Client: A glycine, with no side chain to cover it, lies mid-helix in the binding site on this Cupriavidus EscE/YscE/SsaE family type III secretion system needle protein co-chaperone.

The target is: MEPTSSNTPPPALYGTEIECRLAEDSDGALRKQLRAELARARRSIDAQLRAPQTPEAFVRLTAMRELCLAGTRTVDKVWRRLAAQRA

The starting 91-residue minibinder is: MSESKKKIFTKISFVVAEAILILDELVDIDDPEIDKAIELLRKIQKIIDEVDDDENGEISEEELKKMLAKAEKLKAELEKVKKEILERAAQ

Computed backbone of the complex, before any changes:
């Protein structure tokens, strides 16, 4: 029984499970997870932009928002490419 | 695409995904090194965009391995920058 998962975060987990999960992500669960994380980050940025910001902070927040959007498109492209490989 | 190219592409994809998720840790921090983190993230995203845009399969397996190594190196640099930013924010 594994009530705590403190022994599951080792980097070696990514070496084998990552390949299997991506190759078998036919229902898009990993894609959905990554998009949700980026959406959370974007919502945090949008909330900060509703308050007054220095010009420097505004530029940084805007650049980070762009990266979240670009990252979401990248996740979608990667998933579609892997799905095509499965077909 | 060959089996070994699929595996390299998969690894590049995860390196990029992990790097992008660092944004979630940094969005609330006002630190001058955020500009460096943004620059590193743009470079990392460009790597996967180049792989994804190779519709003719011209990127060799050896070039994909080099791109993976580059992505891993950039992610390691980004992790170092993230650590420094988070340590300053905790002071």
């Amino acid at each position: 029984m594994e009530p705590t998962s403190s022994n599951t975060p080792p980097p070696a987990l990514y070496g084998t499970e990552i390949e299997c999960r991506l190759a078998e992500d036919s229902d898009g669960a990993l894609r959905k997870q990554l998009r949700a994380e980026l959406a959370r980050a974007r919502r945090s940025i949008d909330a900060q932009l509703r308050a007054p910001q220095t010009p420097e902070a505004f530029v940084r927040l805007t650049a980070m928002r762009e990266l979240c959007l670009a990252g979401t498109r990248t996740v979608d492209k990667v998933w579609r490419r892997l799905a095509a490989q499965r077909a | 695409m060959s089996e070994s190219k699929k595996k390299i592409f998969t690894k590049i994809s995860f390196v990029v995904a992990e790097a992008i998720l660092i944004l979630d840790e940094l969005v609330d921090i006002d630190d001058p090194e955020i500009d460096k983190a943004i620059e590193l993230l743009r470079k990392i995203q460009k790597i996967i965009d180049e792989v994804d845009d190779d519709e003719n399969g011209e990127i060799s397996e050896e070039e994909l391995k080099k791109m993976l190594a580059k992505a891993e190196k950039l992610k390691a640099e980004l992790e170092k920058v993230k650590k420094e930013i988070l340590e300053r924010a905790a002071q």

How do they meet?

Consultant: That glycine is the target's G71. The binder's first helix lies across it and the surrounding nonpolar residues, while its second runs alongside, from target R60 to R81. The structures, and the effects of each mutation inferred from them, are computed rather than measured.

Client: The first trial is R42Q in the binder's second helix, where arginine grazes target A63, E66 and L67. What happens?

Consultant: Predicted binding is stronger, so this becomes the reference, the design that the next mutation is added to and judged against. Q42 rests on target L67, and a shorter, neutral side chain may settle more easily beside that leucine.

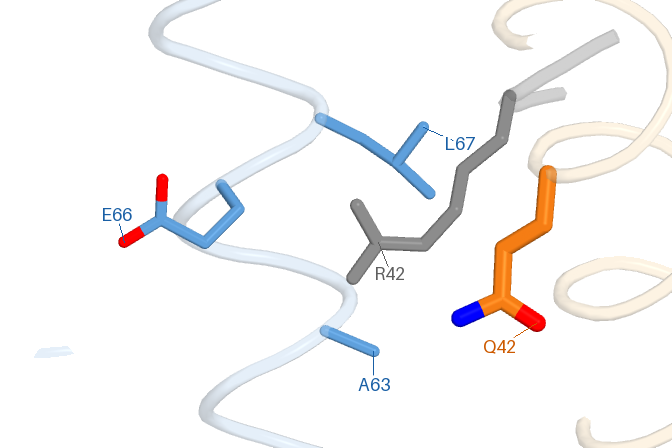
R42Q near target A63, E66 and L67, with the old side chain gray, the new one orange and target residues blue. Dashes in these pictures mark polar contacts in a single prediction; only those that persist from model to model count as bonds in the text.

Client: And E18P, in the first helix? The glutamate lies against target I18.

Consultant: Predicted affinity is about the same, and the reference stays. Proline makes no lasting target contact, while binder I20 picks up target L38. The glutamate's contact seems dispensable.

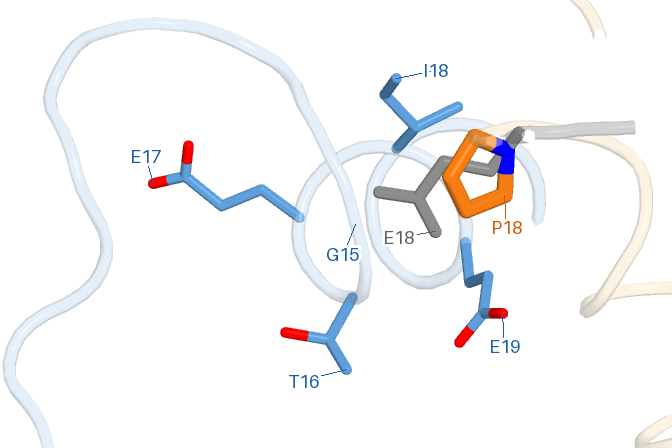
E18P beside the target stretch from G15 to E19.

Client: What about E55P, at a loop position with no consistent target contact?

Consultant: It leaves predicted binding essentially unchanged and is not kept. Proline also stays clear of the target, which probably explains why.

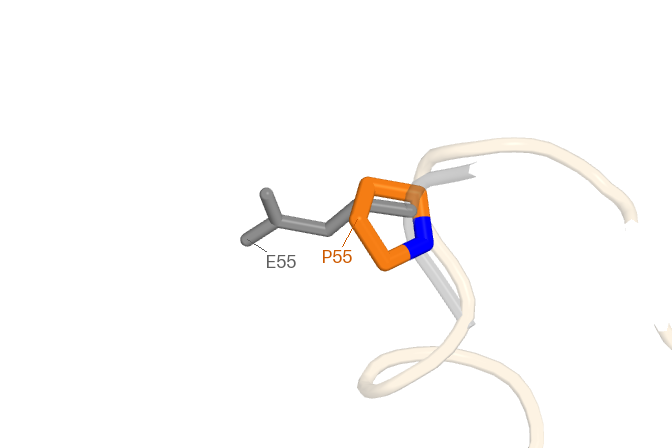
E55P, with the old binder overlaid on the new pose and no target residue near enough to draw.

Client: D28A replaces a loop aspartate that hydrogen-bonds to target S44 and Q48. How does it fare?

Consultant: Expected affinity holds level, so D28 remains. Alanine only brushes Q48, while binder T10 gains contacts with target L82 and Q85. Either these compensate or the original hydrogen bonds may contribute little.

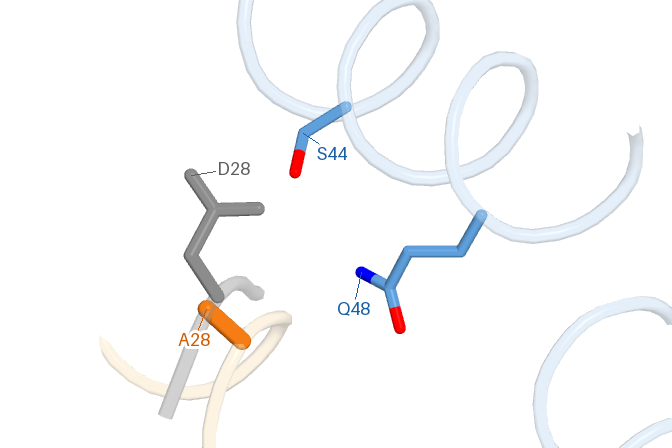
D28A with target S44 and Q48.

Client: Next is A17I, in the first helix, where alanine just reaches target T74 and V75.

Consultant: This is predicted to strengthen binding and joins the reference. I17 sits against target T74, V75 and V78. The larger nonpolar side chain likely fills space that alanine leaves empty, outweighing contacts lost elsewhere with target L34, C68 and L82.

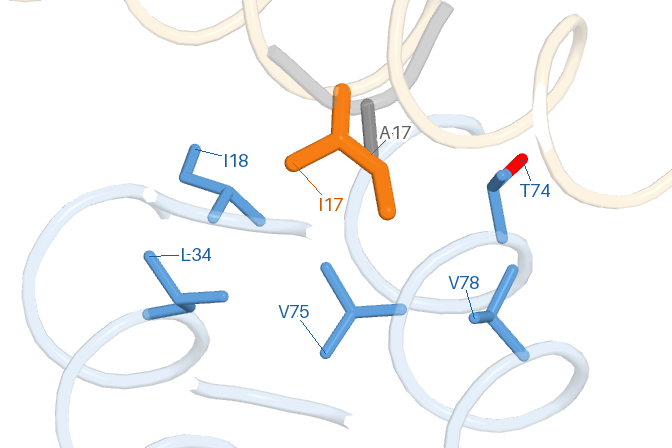
A17I among target I18, L34, T74, V75 and V78.

Client: What does F9Y do? That first-helix phenylalanine leans on target R81.

Consultant: Predicted affinity hardly moves, and the reference stands. Tyrosine leans on R81 too, so its hydroxyl appears to add nothing.

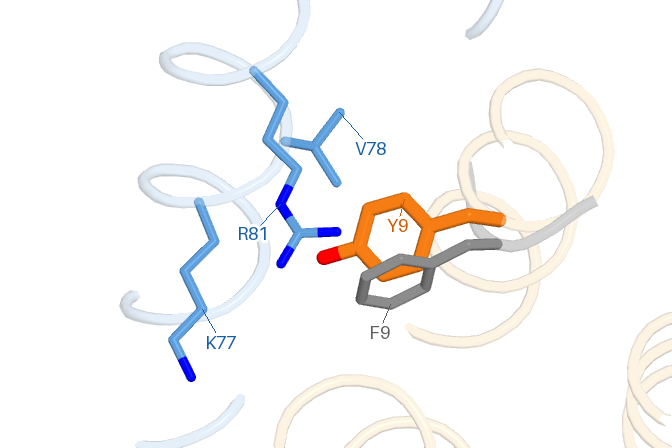
F9Y near target K77, V78 and R81.

Client: And E18V? In this reference, the glutamate grazes target Y14, G15 and I18.

Consultant: Predicted binding is similar, so E18 stays. Valine makes only glancing contact with target I18, probably too little for its nonpolar surface to help.

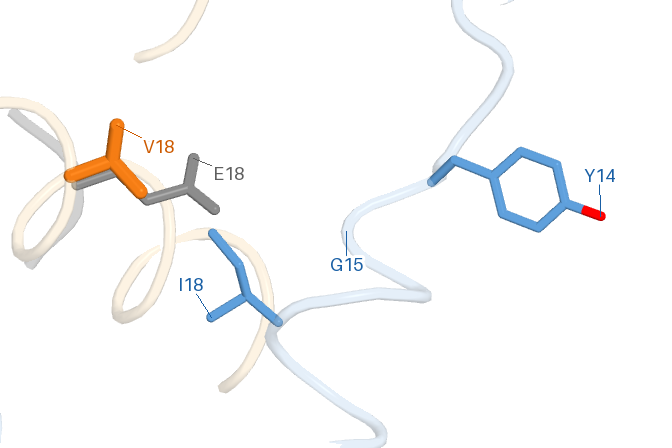
E18V beside target Y14, G15 and I18.

Client: How about F9V/I20T? Binder F9 meets target R81, and I20, further along the same helix, covers target G71.

Consultant: Predicted affinity rises, and both are carried forward. V9 only skims R81, while T20 still covers G71. Binder L21 and L23 gain contacts with target E37 and C68 respectively, and binder Q45 trades target A70 for a hydrogen bond to the target's L67 backbone. Smaller side chains may let the helices seat better, but neither mutation can be credited alone.

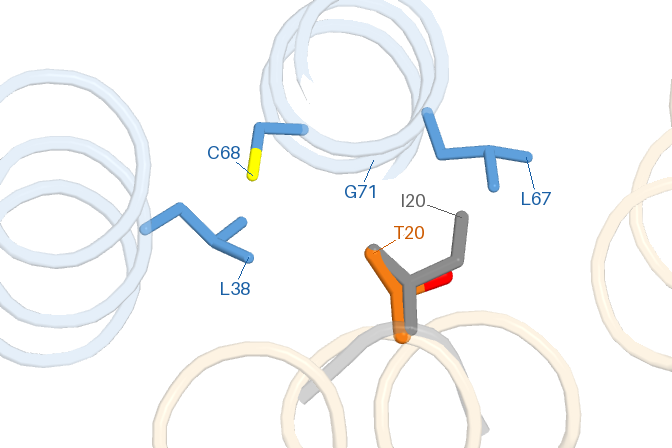
I20T with target L38, L67, C68 and G71.

Client: E18D shortens the glutamate, which now rests against target G15 and I18. What follows?

Consultant: There is no real change in predicted binding, and the reference holds. Aspartate keeps the charge but just brushes target I18, again suggesting that these contacts matter little.

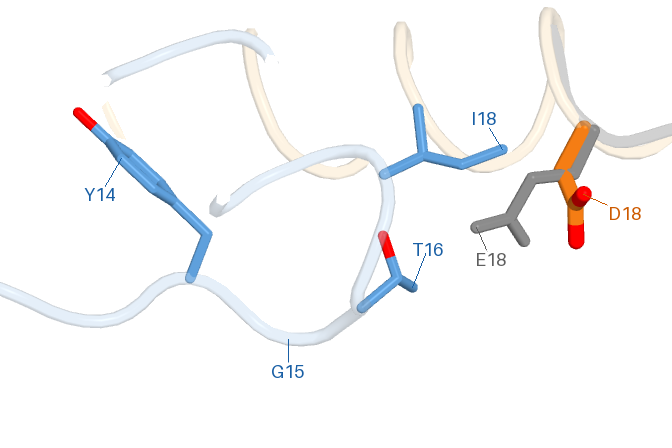
E18D near target Y14, G15, T16 and I18.

Client: What of L41V, in the second helix, where leucine sits on target L67?

Consultant: Expected affinity is much the same, so L41 remains. Valine still reaches L67, which may be all this position needs. Elsewhere, contacts form with target T74 and M64, while others with target E37 and C68 disappear, as does the salt bridge from binder D24 to target R40.

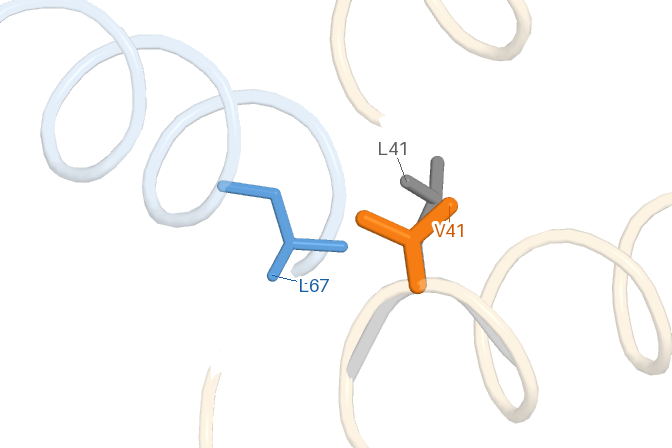
L41V against target L67.

Client: D24T/I48L changes both of those helices. Binder D24 has that salt bridge and touches target A41, while I48 just reaches target T74.

Consultant: The pair is expected to enhance affinity and enters the reference. T24 gives up the salt bridge and nestles against target L38 and A41, while L48 still only grazes T74. Binder T10 gains a hydrogen bond to target R81 and binder V27 meets A41, though contacts from other positions to target V78, L38 and C68 are lost. Threonine's methyl group may suit this nonpolar patch better than a charge does, but the two mutations' effects cannot be separated.

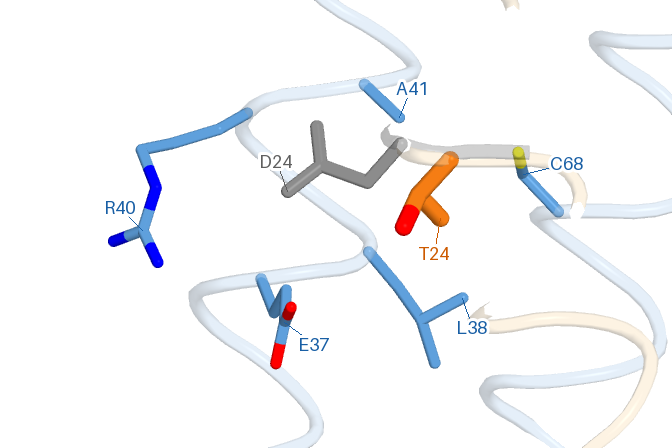
D24T among target E37, L38, R40, A41 and C68.

Client: And F14K? This first-helix ring spans target I18, E19, L22 and V78.

Consultant: Predicted binding stays level, and the mutation is not kept. Lysine retains target I18 and E19 and forms a salt bridge with the latter, which perhaps offsets losing L22 and V78.

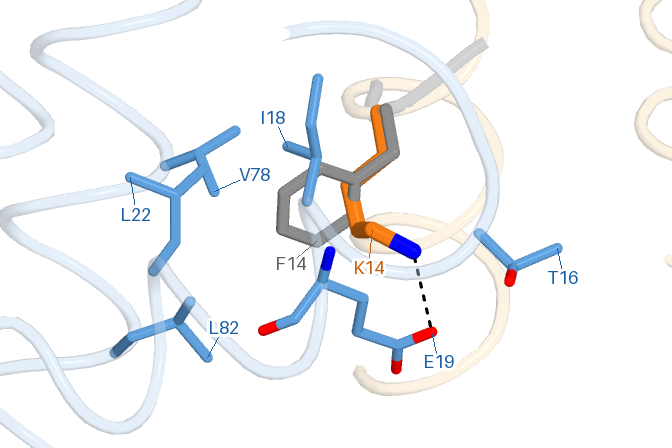
F14K with target T16, I18, E19, L22, V78 and L82.

Client: T20V swaps a hydroxyl for a methyl where threonine lies on target L38 and G71. Does it matter?

Consultant: Not appreciably for predicted affinity, so T20 stays. Valine holds on to L38 but loses G71. The two side chains are close in size, and the hydroxyl seems unnecessary.

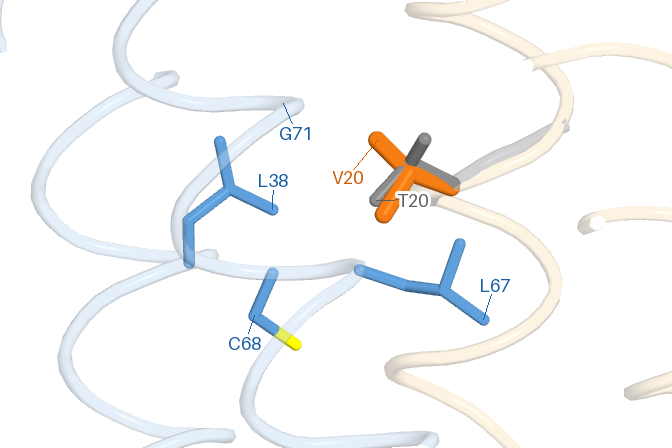
T20V near target L38, L67, C68 and G71.

Client: What happens with F14V, replacing the same ring that covers target I18, E19, L22 and V78?

Consultant: Predicted binding is stronger, and this becomes the reference. Valine keeps only target I18 and E19, but binder V16 now meets target T74, and binder E18 meets target Y14. Since the long lysine brings no gain, compactness may be what helps, letting neighboring residues settle onto the target.

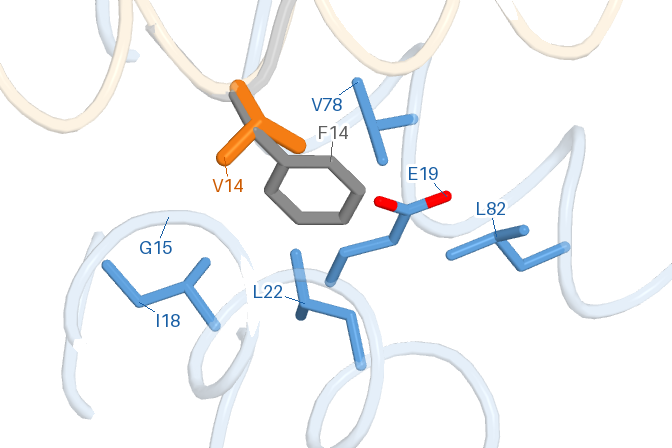
F14V among target G15, I18, E19, L22, V78 and L82.

Client: And E18D on this reference? The glutamate now lies against target Y14 and G15 and hydrogen-bonds to the G15 backbone.

Consultant: Predicted affinity is effectively unchanged, and E18 is retained. Aspartate loses the hydrogen bond and only skims target Y14, G15 and I18, so even these closer contacts appear to be worth little.

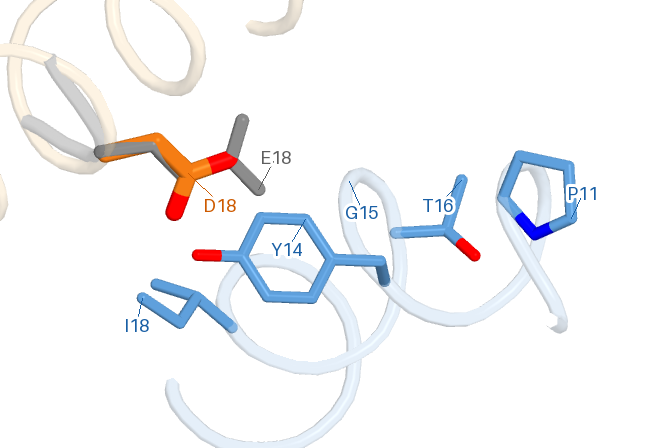
E18D beside target P11, Y14, G15, T16 and I18.

Client: How does I17E/E79L fare? Binder I17 sits against target T74, V75 and V78, while E79, in the third helix, has no lasting target contact.

Consultant: Predicted affinity falls, and neither mutation is kept. E17 lies against target G71, T74 and V75 but no longer V78, and L79 stays off the target. Binder V16, E18 and T20 lose contacts, while T10 gains some with target R81, L82 and Q85. Putting a charge in a largely nonpolar patch is the likely cost, although an effect of E79L cannot be excluded.

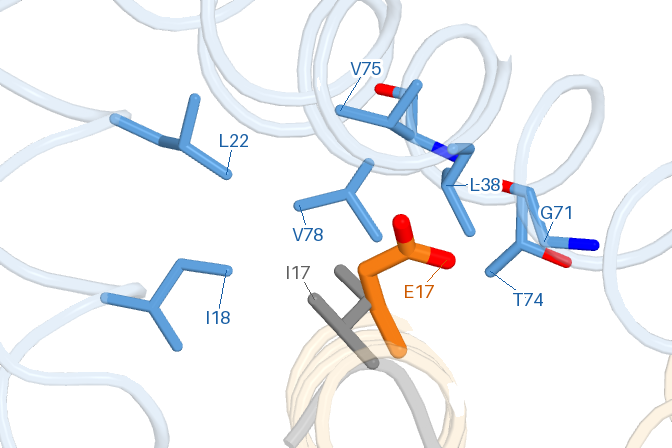
I17E with target I18, L22, L38, G71, T74, V75 and V78.

Client: Which design comes out best overall?

Consultant: The one carrying F9V/F14V/A17I/I20T/D24T/R42Q/I48L. Its predicted binding is far stronger than the start's, and its interface is modelled with confidence.

Its sequence is: MSESKKKIVTKISVVVIEATLILTELVDIDDPEIDKAIELLQKIQKILDEVDDDENGEISEEELKKMLAKAEKLKAELEKVKKEILERAAQ

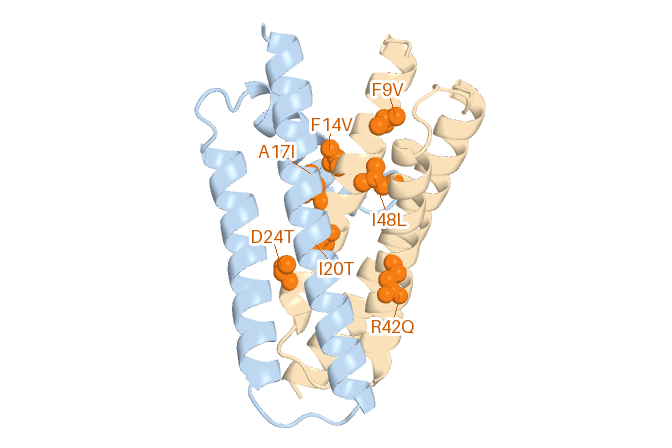
The whole final complex, with the target pale blue, the binder pale orange and the side chains that differ from the start as orange spheres.

Client: So what does this target want from a binder?

Consultant: The predictions favor a first helix of mostly compact side chains with a substantial nonpolar one at position 17, where isoleucine covers target T74, V75 and V78. They prefer valine to phenylalanine or lysine at 14, beside target I18 and E19. Threonine or valine serves at 20, near target L38 and G71, and threonine suits 24, though both threonines arrive in paired mutations. Binder L21, L23 and V27 extend the nonpolar face.

On the second helix, they favor glutamine over arginine at 42 and accept leucine or valine at 41, both against target L67. Binder I38 and L48 rest on target M64 and T74 in the final model, and binder D35 and D52 form flanking salt bridges with target R60 and K77, which no trial tests. Binder positions 9, 18, 28 and 55 tolerate the substitutions tried. The things to avoid appear to be bulk at 14 and either a very small side chain or, probably, a negative charge at 17.